The target is an H-NS histone family protein from Burkholderia.

Target sequence: MSSYRELLNQLHNLTAEVEAARLAEFQRVVEDMRATAAAYKITAQDIFPPSAEDSSASGRAISRGRTGAKYRNPHTGATWSGRGRKPHWLRNVADLGKFLIK

Starting binder sequence: PTAMDHIVANYKQWYRFMNRYEKELEKMRAKLRAAGGDLSESEAILNRTFARMDEDDQRYMAAIEEVLGEAFDDQFDDIIAIGAALAAAEDSQ

In silico complex, binder last:
């Protein structure tokens, strides 16, 4: 088996790959999504016009919980809105209620 | 149909992409823990990397919400259902 030092070097290489890939993919998918949604939003406004007025996530979502944290990791302070991909610190948790903010 | 389908498909690809690297990172964590060295450095690197990946997902969801507005609420359950299904598939490994 590889030594701990060798494995640590492999970890550095893997995380460098992950960092580069996630930054590139994040930029690409966000830009593609915004361009696509702009075209879609024009059509949606023809049918149901209210969405265009809500431009800020913090201004729009506060009362509806969209940008508000729903779960908190008491050890790190990390939060999760309950929407999207489950964060790593909740991966092996069977009962999310233990982390609910109350 | 076409714009919303595109957004969902792009998020599915992002979700698979993120889960693939998380699996690779967990494999590396297991190897490092088995090697018996001082884990403080490797755990710090891993936890920082996971935290950044989690933050990217939350920023992606916020960007989707910003663009979709009220339509986001109507489509949110589909995105969550996809995430739950993909997470369940990854947990089997």
């Amino acid at each position: 088996m590889s030594s701990y030092r060798e494995l640590l070097n492999q970890l550095h290489n893997l995380t460098a790959e992950v960092e580069a890939a996630r930054l590139a993919e994040f930029q690409r998918v966000v830009e593609d999504m915004r361009a696509t949604a702009a075209a879609y939003k024009i059509t949606a406004q023809d049918i149901f016009p209210p969405s265009a007025e809500d431009s800020s996530a913090s201004g729009r979502a506060i009362s509806r919980g969209r940008t508000g944290a729903k779960y908190r990791n008491p050890h790190t302070g990390a939060t999760w809105s309950g929407r999207g991909r489950k964060p790593h610190w909740l991966r092996n948790v069977a009962d999310l209620g233990k982390f609910l903010i109350k | 149909p076409t714009a919303m389908d595109h957004i969902v498909a792009n998020y599915k690809q992002w979700y698979r992409f993120m889960n693939r690297y998380e699996k690779e990172l967990e494999k590396m964590r297991a190897k490092l823990r088995a090697a018996g060295g001082d884990l403080s450095e490797s755990e710090a690197i891993l936890n920082r990397t996971f935290a950044r990946m989690d933050e990217d997902d939350q920023r992606y969801m916020a960007a989707i919400e910003e663009v979709l507005g009220e339509a986001f609420d109507d489509q949110f359950d589909d995105i969550i259902a996809i995430g739950a299904a993909l997470a369940a598939a990854e947990d089997s490994q």

All structures and binding outcomes here are computed rather than measured.

## Trial 1: positions 26 and 60

The binder swaps E26→L and Y60→F together neither help nor hurt predicted binding. On helix 1, leucine gives up the hydrogen bond from E26 to target H88. On helix 2, phenylalanine keeps tyrosine's contacts with target V29 and M33 and adds F26 and V30. The extra nonpolar packing may offset the lost bond. The starting binder remains the parent sequence, on which the next swaps are made.

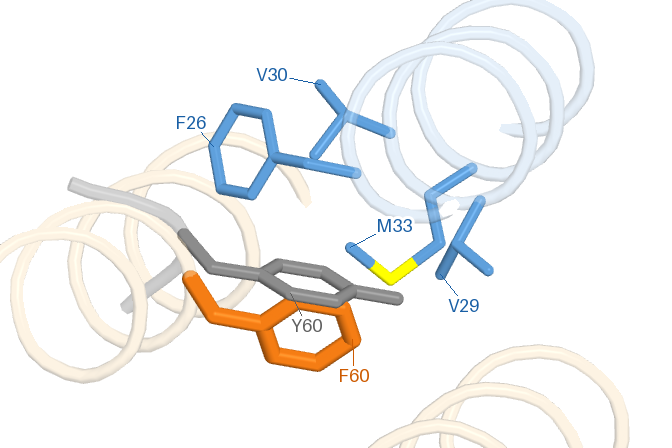
Y60→F, with the old side chain in gray, the new one in orange and target F26, V29, V30 and M33 in blue. The close-ups each come from a single predicted structure, whose polar contacts are dashed; the discussion ignores those that don't recur across predictions.

## Trial 2: positions 50 and 67

The form with F50→T and V67→W, both on helix 2, is predicted to perform on a par with the parent sequence. Threonine touches target H88 as phenylalanine does, so a ring seems unnecessary there. Tryptophan keeps valine's contacts with target M33 and R34 but, despite its bulk, loses A37. Neither swap is kept.

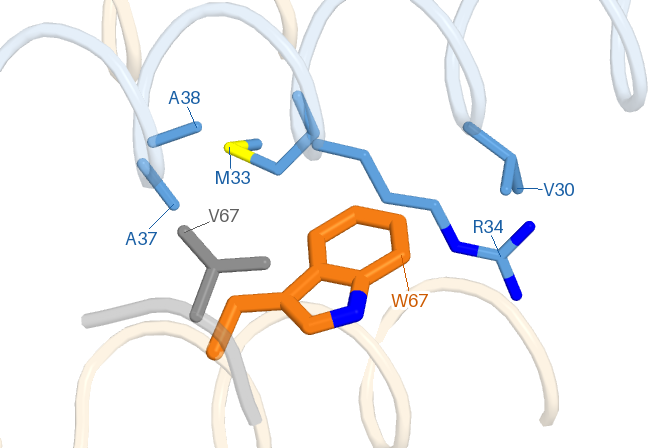
V67→W beside target M33, R34 and A37.

## Trial 3: positions 22 and 64

For E22→D with I64→L, the model expects binding to rise. On helix 1, the shorter acid retains the salt bridge to target R85 while letting go of R91 and H88. On helix 2, leucine takes over isoleucine's contact with target M33. These contacts do not explain the gain, though new ones elsewhere may contribute, including a salt bridge from binder R20 to target E17. Both swaps enter the parent sequence.

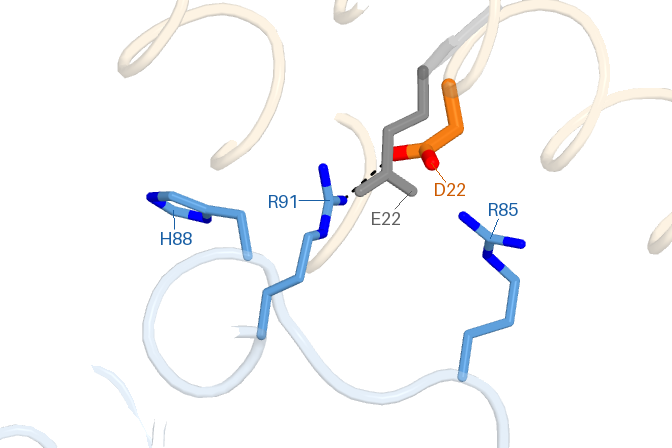
E22→D near target R85, H88 and R91.

## Trial 4: positions 21 and 64

Judged against the parent sequence, Y21→R with L64→F confers no real change in predicted binding. The helix 1 tyrosine lies against target L14, E17, V18 and A21 and hydrogen-bonds to E17, whereas arginine touches only V18. Phenylalanine, like leucine, meets target M33. Tyrosine's wider reach appears dispensable in this pairing. The parent sequence stands.

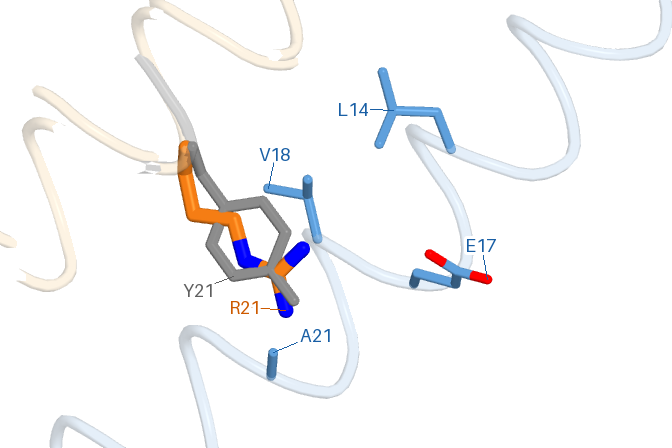
Y21→R facing target L14, E17, V18 and A21.

## Trial 5: positions 52 and 60

The prediction for R52→K with Y60→F places this helix 2 variant level with the parent sequence. Lysine preserves arginine's salt bridge to target E19 and its contact with R22, although it sits close to that residue's positive charge. Binder F60 again adds target F26 and V30, and again the pair shows no net benefit. Neither swap is carried forward.

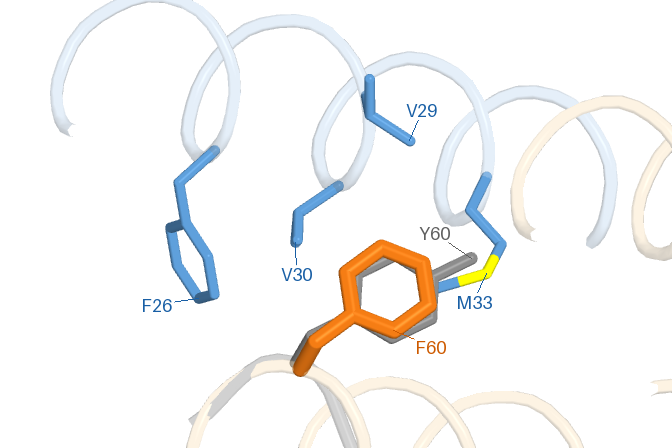
Y60→F among target F26, V29, V30 and M33.

## Trial 6: positions 2, 37 and 75

With T2→W, G37→Y and Q75→L, the modelled complex weakens. The binder's loop residues T2 and G37 only graze the target, while their aromatic replacements rest on target A39 and Y4, respectively. Position 75 on helix 3 makes no lasting contact either way. Binder L32 loses target L11, and N10 loses its hydrogen bond to the target's V29 backbone, so the added bulk may disturb the existing fit. The swaps are dropped.

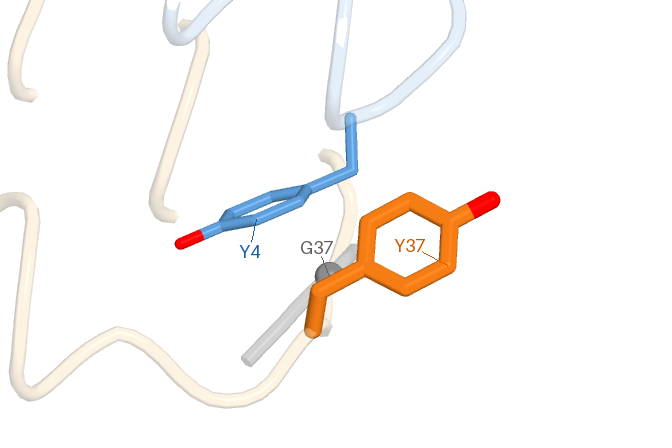
G37→Y next to target Y4.

## Trial 7: positions 60 and 72

Evaluated together, Y60→M and F72→I leave predicted binding about the same. Methionine keeps tyrosine's contact with target V29 and trades M33 for F26 and V30, suggesting that this greasy patch accepts several side-chain shapes. In the binder's loop, F72 touches target F48, but isoleucine finds no regular partner. The parent sequence is unchanged.

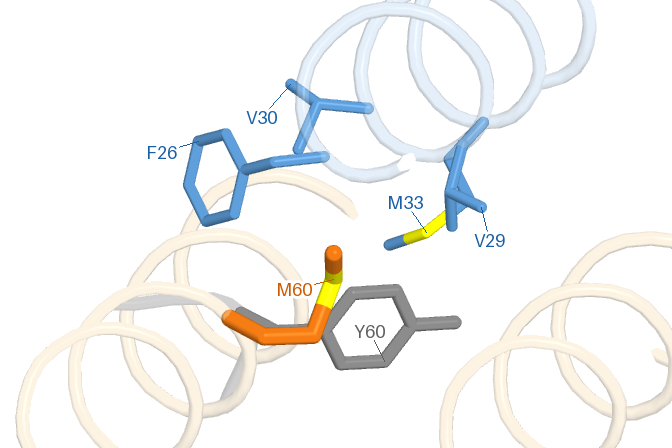
Y60→M with target F26, V29, V30 and M33.

## Trial 8: positions 59 and 70

The form with R59→I and E70→D is predicted to perform worse than the parent sequence. On helix 2, isoleucine keeps arginine's contact with target F26 and removes a positive charge near target R22. In the loop, aspartate forms a salt bridge to target R60 that glutamate lacks. Both changes look favorable, so the cost may lie elsewhere, as in the lost contact between binder W14 and target E25. Neither swap is kept.

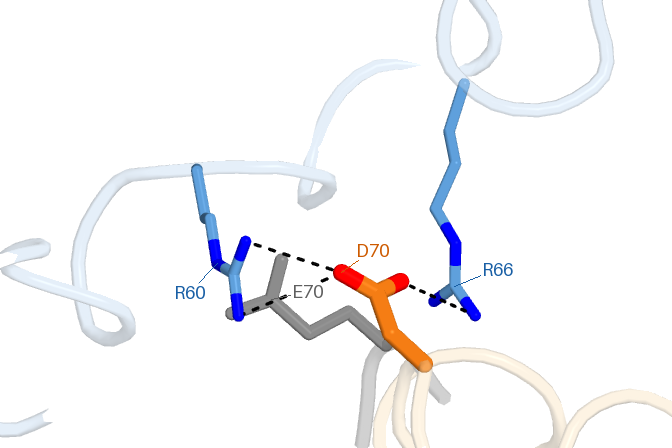
E70→D near target R60 and R66.

## Trial 9: positions 21 and 76

For Y21→L with F76→I, binding is expected to rise. Of tyrosine's partners, leucine keeps only target V18, while isoleucine on helix 3 replaces phenylalanine against target R83. Binder L25 now also reaches target V18, and binder D57 gains a salt bridge to target R85. A compact aliphatic side chain may suit the nonpolar surface around V18, but neither swap is tested alone. Both join the parent sequence.

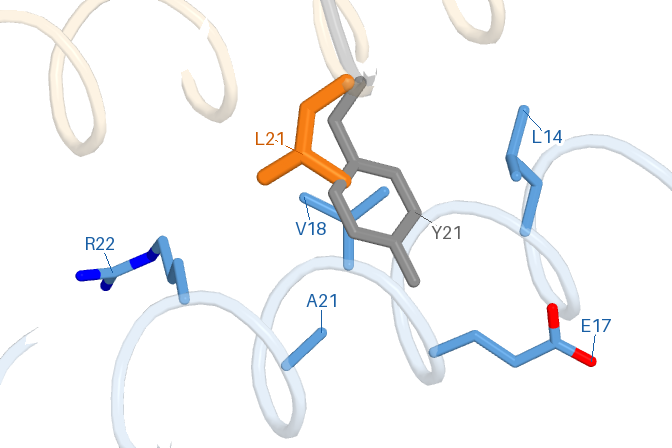
Y21→L facing target L14, E17, V18 and A21.

## Trial 10: positions 17, 54 and 57

Judged against the parent sequence, F17→Y, D54→S and D57→H confer greatly diminished predicted binding. On helix 1, tyrosine keeps phenylalanine's contacts with target A21 and E25 but loses R22. On helix 2, serine still touches target P87 but lacks aspartate's hydrogen bonds to H88. Histidine replaces the salt bridge to target R85 with a hydrogen bond to its backbone. Removing two acids beside this basic target loop is a plausible cause. All three swaps are discarded.

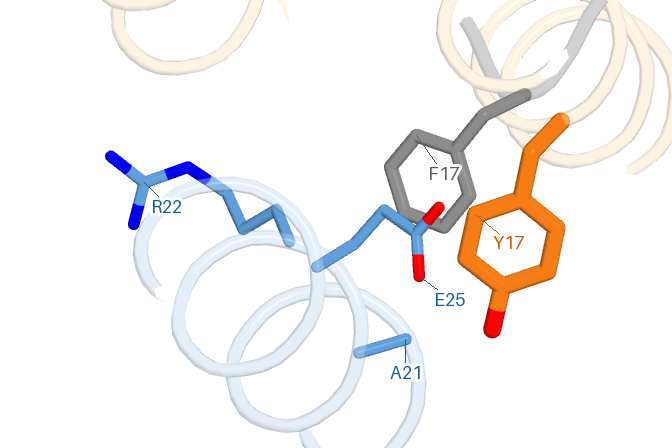
F17→Y beside target A21, R22 and E25.

## Trial 11: positions 7, 57 and 59

The prediction for I7→E, D57→R and R59→E places the variant below the parent sequence. Arginine at 57 turns the salt bridge with target R85 into a meeting of like charges. On helix 1, glutamate keeps isoleucine's contacts with target M33 and T36 but brings charge to a largely nonpolar spot. Either mismatch could be costly. Position 59 still touches target F26. The parent sequence stands.

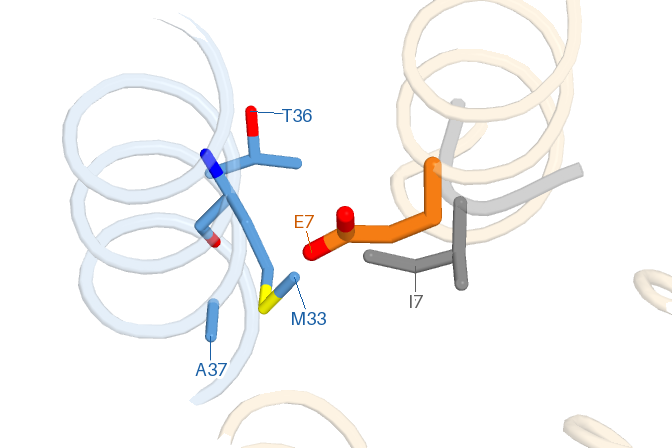
I7→E against target M33, T36 and A37.

## Trial 12: positions 25, 32 and 50

Owing to L25→R, L32→K and F50→D, the modelled complex weakens sharply. On helix 1, arginine abandons leucine's packing with target L14 and V18 for a hydrogen bond to H88. Binder L32 covers target Y4, L7 and L11, but lysine reaches only L11. Aspartate at 50 stays against target H88 and adds a backbone hydrogen bond. The new polar bonds probably cannot repay the lost hydrophobic packing. None of the swaps is kept.

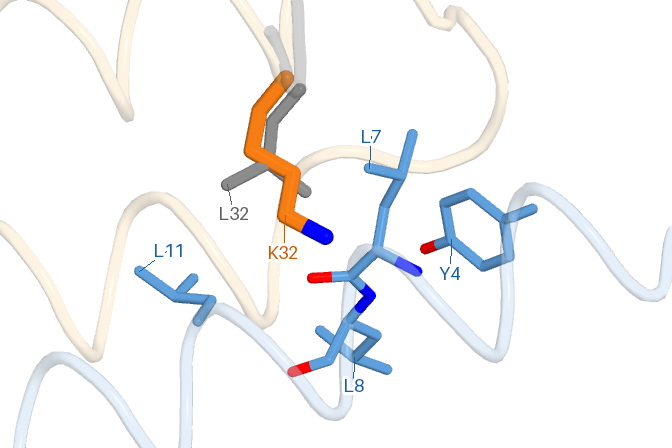
L32→K among target Y4, L7, L8 and L11.

## Trial 13: positions 13, 41 and 59

Together, Q13→R, E41→A and R59→K neither help nor hurt computed binding. On helix 1, arginine converts glutamine's hydrogen bond with target E25 into a salt bridge and still touches V29. On helix 2, alanine loses glutamate's contact with target L8, while lysine stays on target F26. Gains and losses may cancel. The parent sequence is unchanged.

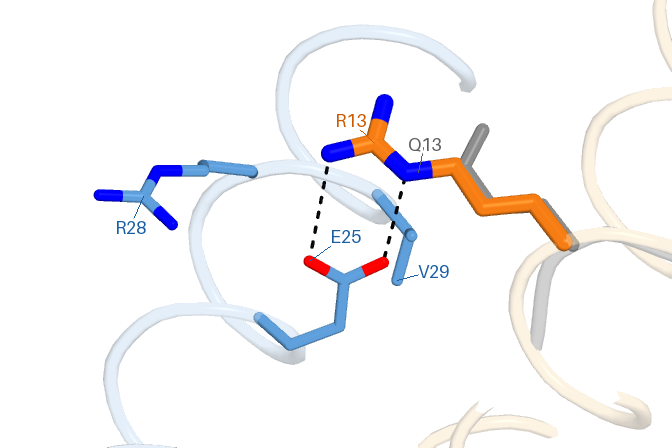
Q13→R near target E25, R28 and V29.

## Trial 14: positions 7, 28 and 84

The form with I7→F, M28→Q and A84→E is predicted to perform better than the parent sequence. Phenylalanine offers a larger nonpolar face to isoleucine's partners, target M33 and T36. Further along helix 1, glutamine keeps methionine's packing with target L11 and L14 and adds hydrogen bonds to Q10 and the L7 backbone. On helix 3, glutamate only brushes target G84, where alanine has no stable contact. The helix 1 swaps seem the likelier contributors, and all three are carried forward.

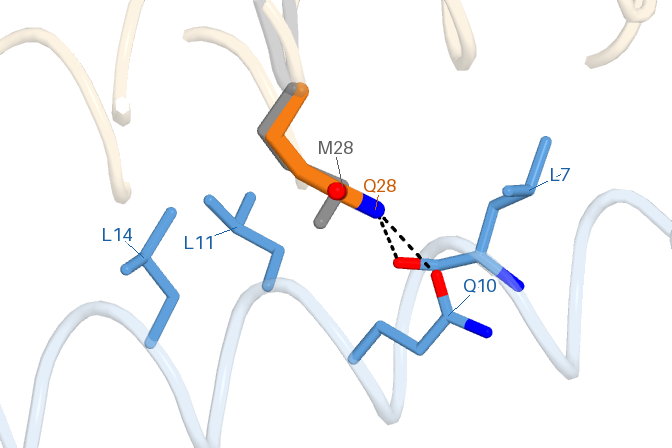
M28→Q with target L7, Q10, L11 and L14.

## Trial 15: positions 42, 46 and 76

For S42→Q, L46→Y and I76→A, the model expects binding to hold. On helix 2, glutamine exchanges serine's hydrogen bond to target Y4 for packing against L8 and L11, and tyrosine takes leucine's place on target L11. Alanine at 76 gives up most of the contact with target R83, but binder F72 now meets that arginine and may compensate. The swaps are not adopted.

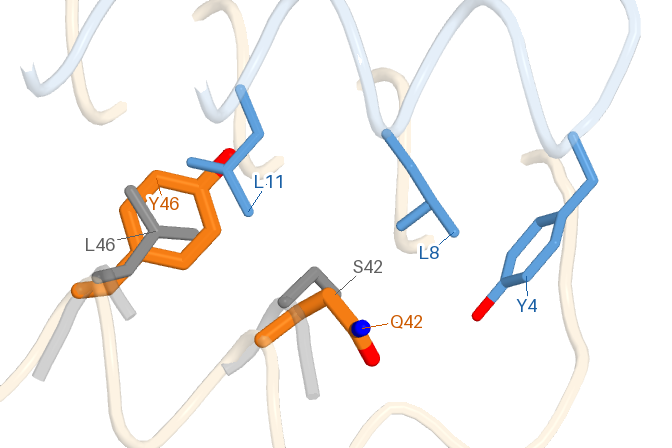
S42→Q and L46→Y beside target Y4, L8 and L11.

## Trial 16: positions 59, 65 and 66

Compared with the parent sequence, R59→E, E65→D and E66→D on helix 2 confer much weaker predicted binding. Position 59 loses target F26. Binder E65 hydrogen-bonds to target T67 and forms a salt bridge with R83, whereas the shorter aspartate only skims R83 and R85. Position 66 goes from grazing target R34 to hydrogen-bonding with S81. Lost reach at 65 may matter, but the binder also shifts on the target, which obscures each swap's role. All three are dropped.

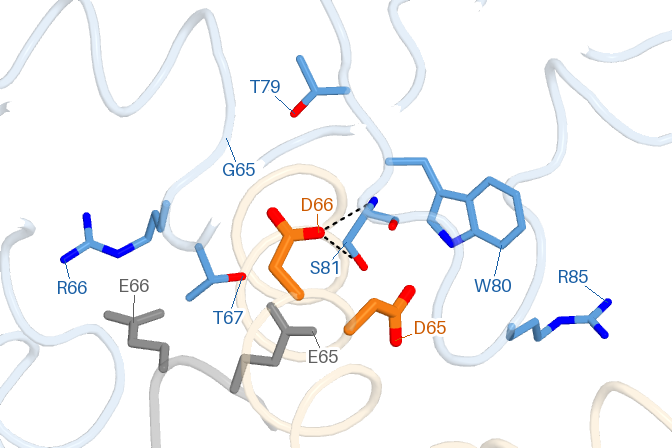
E65→D and E66→D near target T67, S81 and R85, with the old binder laid onto the new pose.

## The best design

The best design comes from trial 14 and is predicted to bind far better than the starting binder. It carries I7→F, Y21→L, E22→D, M28→Q, I64→L, F76→I and A84→E, and its interface is modelled with confidence.

Final binder sequence: PTAMDHFVANYKQWYRFMNRLDKELEKQRAKLRAAGGDLSESEAILNRTFARMDEDDQRYMAALEEVLGEAFDDQIDDIIAIGEALAAAEDSQ

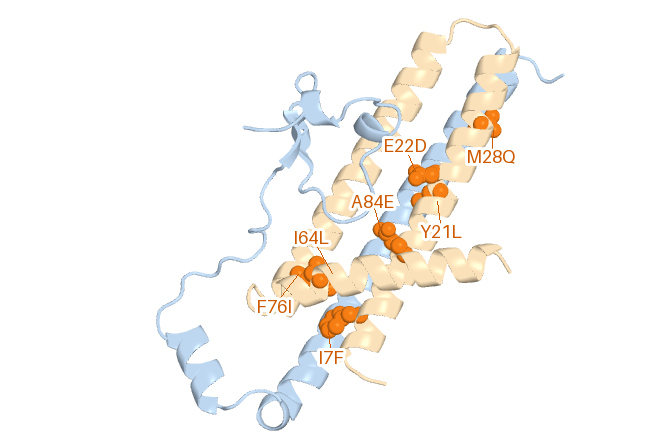
The whole final complex, with the target in pale blue, the binder in pale orange and side chains that differ from the start as orange spheres.

## What the target wants

The predictions favor nonpolar cover along the target's helical surface: binder L32 on target Y4, L7, L8 and L11, binder L21 and L25 around target V18, and binder F7, Y60 and L64 around target M33. Positions 60 and 64 accept several hydrophobic side chains, and glutamine at 28 can both pack and hydrogen-bond.

Toward the target's basic loop, the predictions favor acids. Binder D22 and D57 pair with target R85, binder D54 hydrogen-bonds to target H88, and binder E65 and D77 pair with target R83.

Because swaps come in groups, the features to avoid are inferred. They are charge at binder positions 7, 25 and 32, loss of the acids at 54 and 57, a shorter acid at 65, and bulky rings at 2 and 37. Position 59 is safest as arginine or lysine, since every variant without a positive charge there has weaker predicted binding.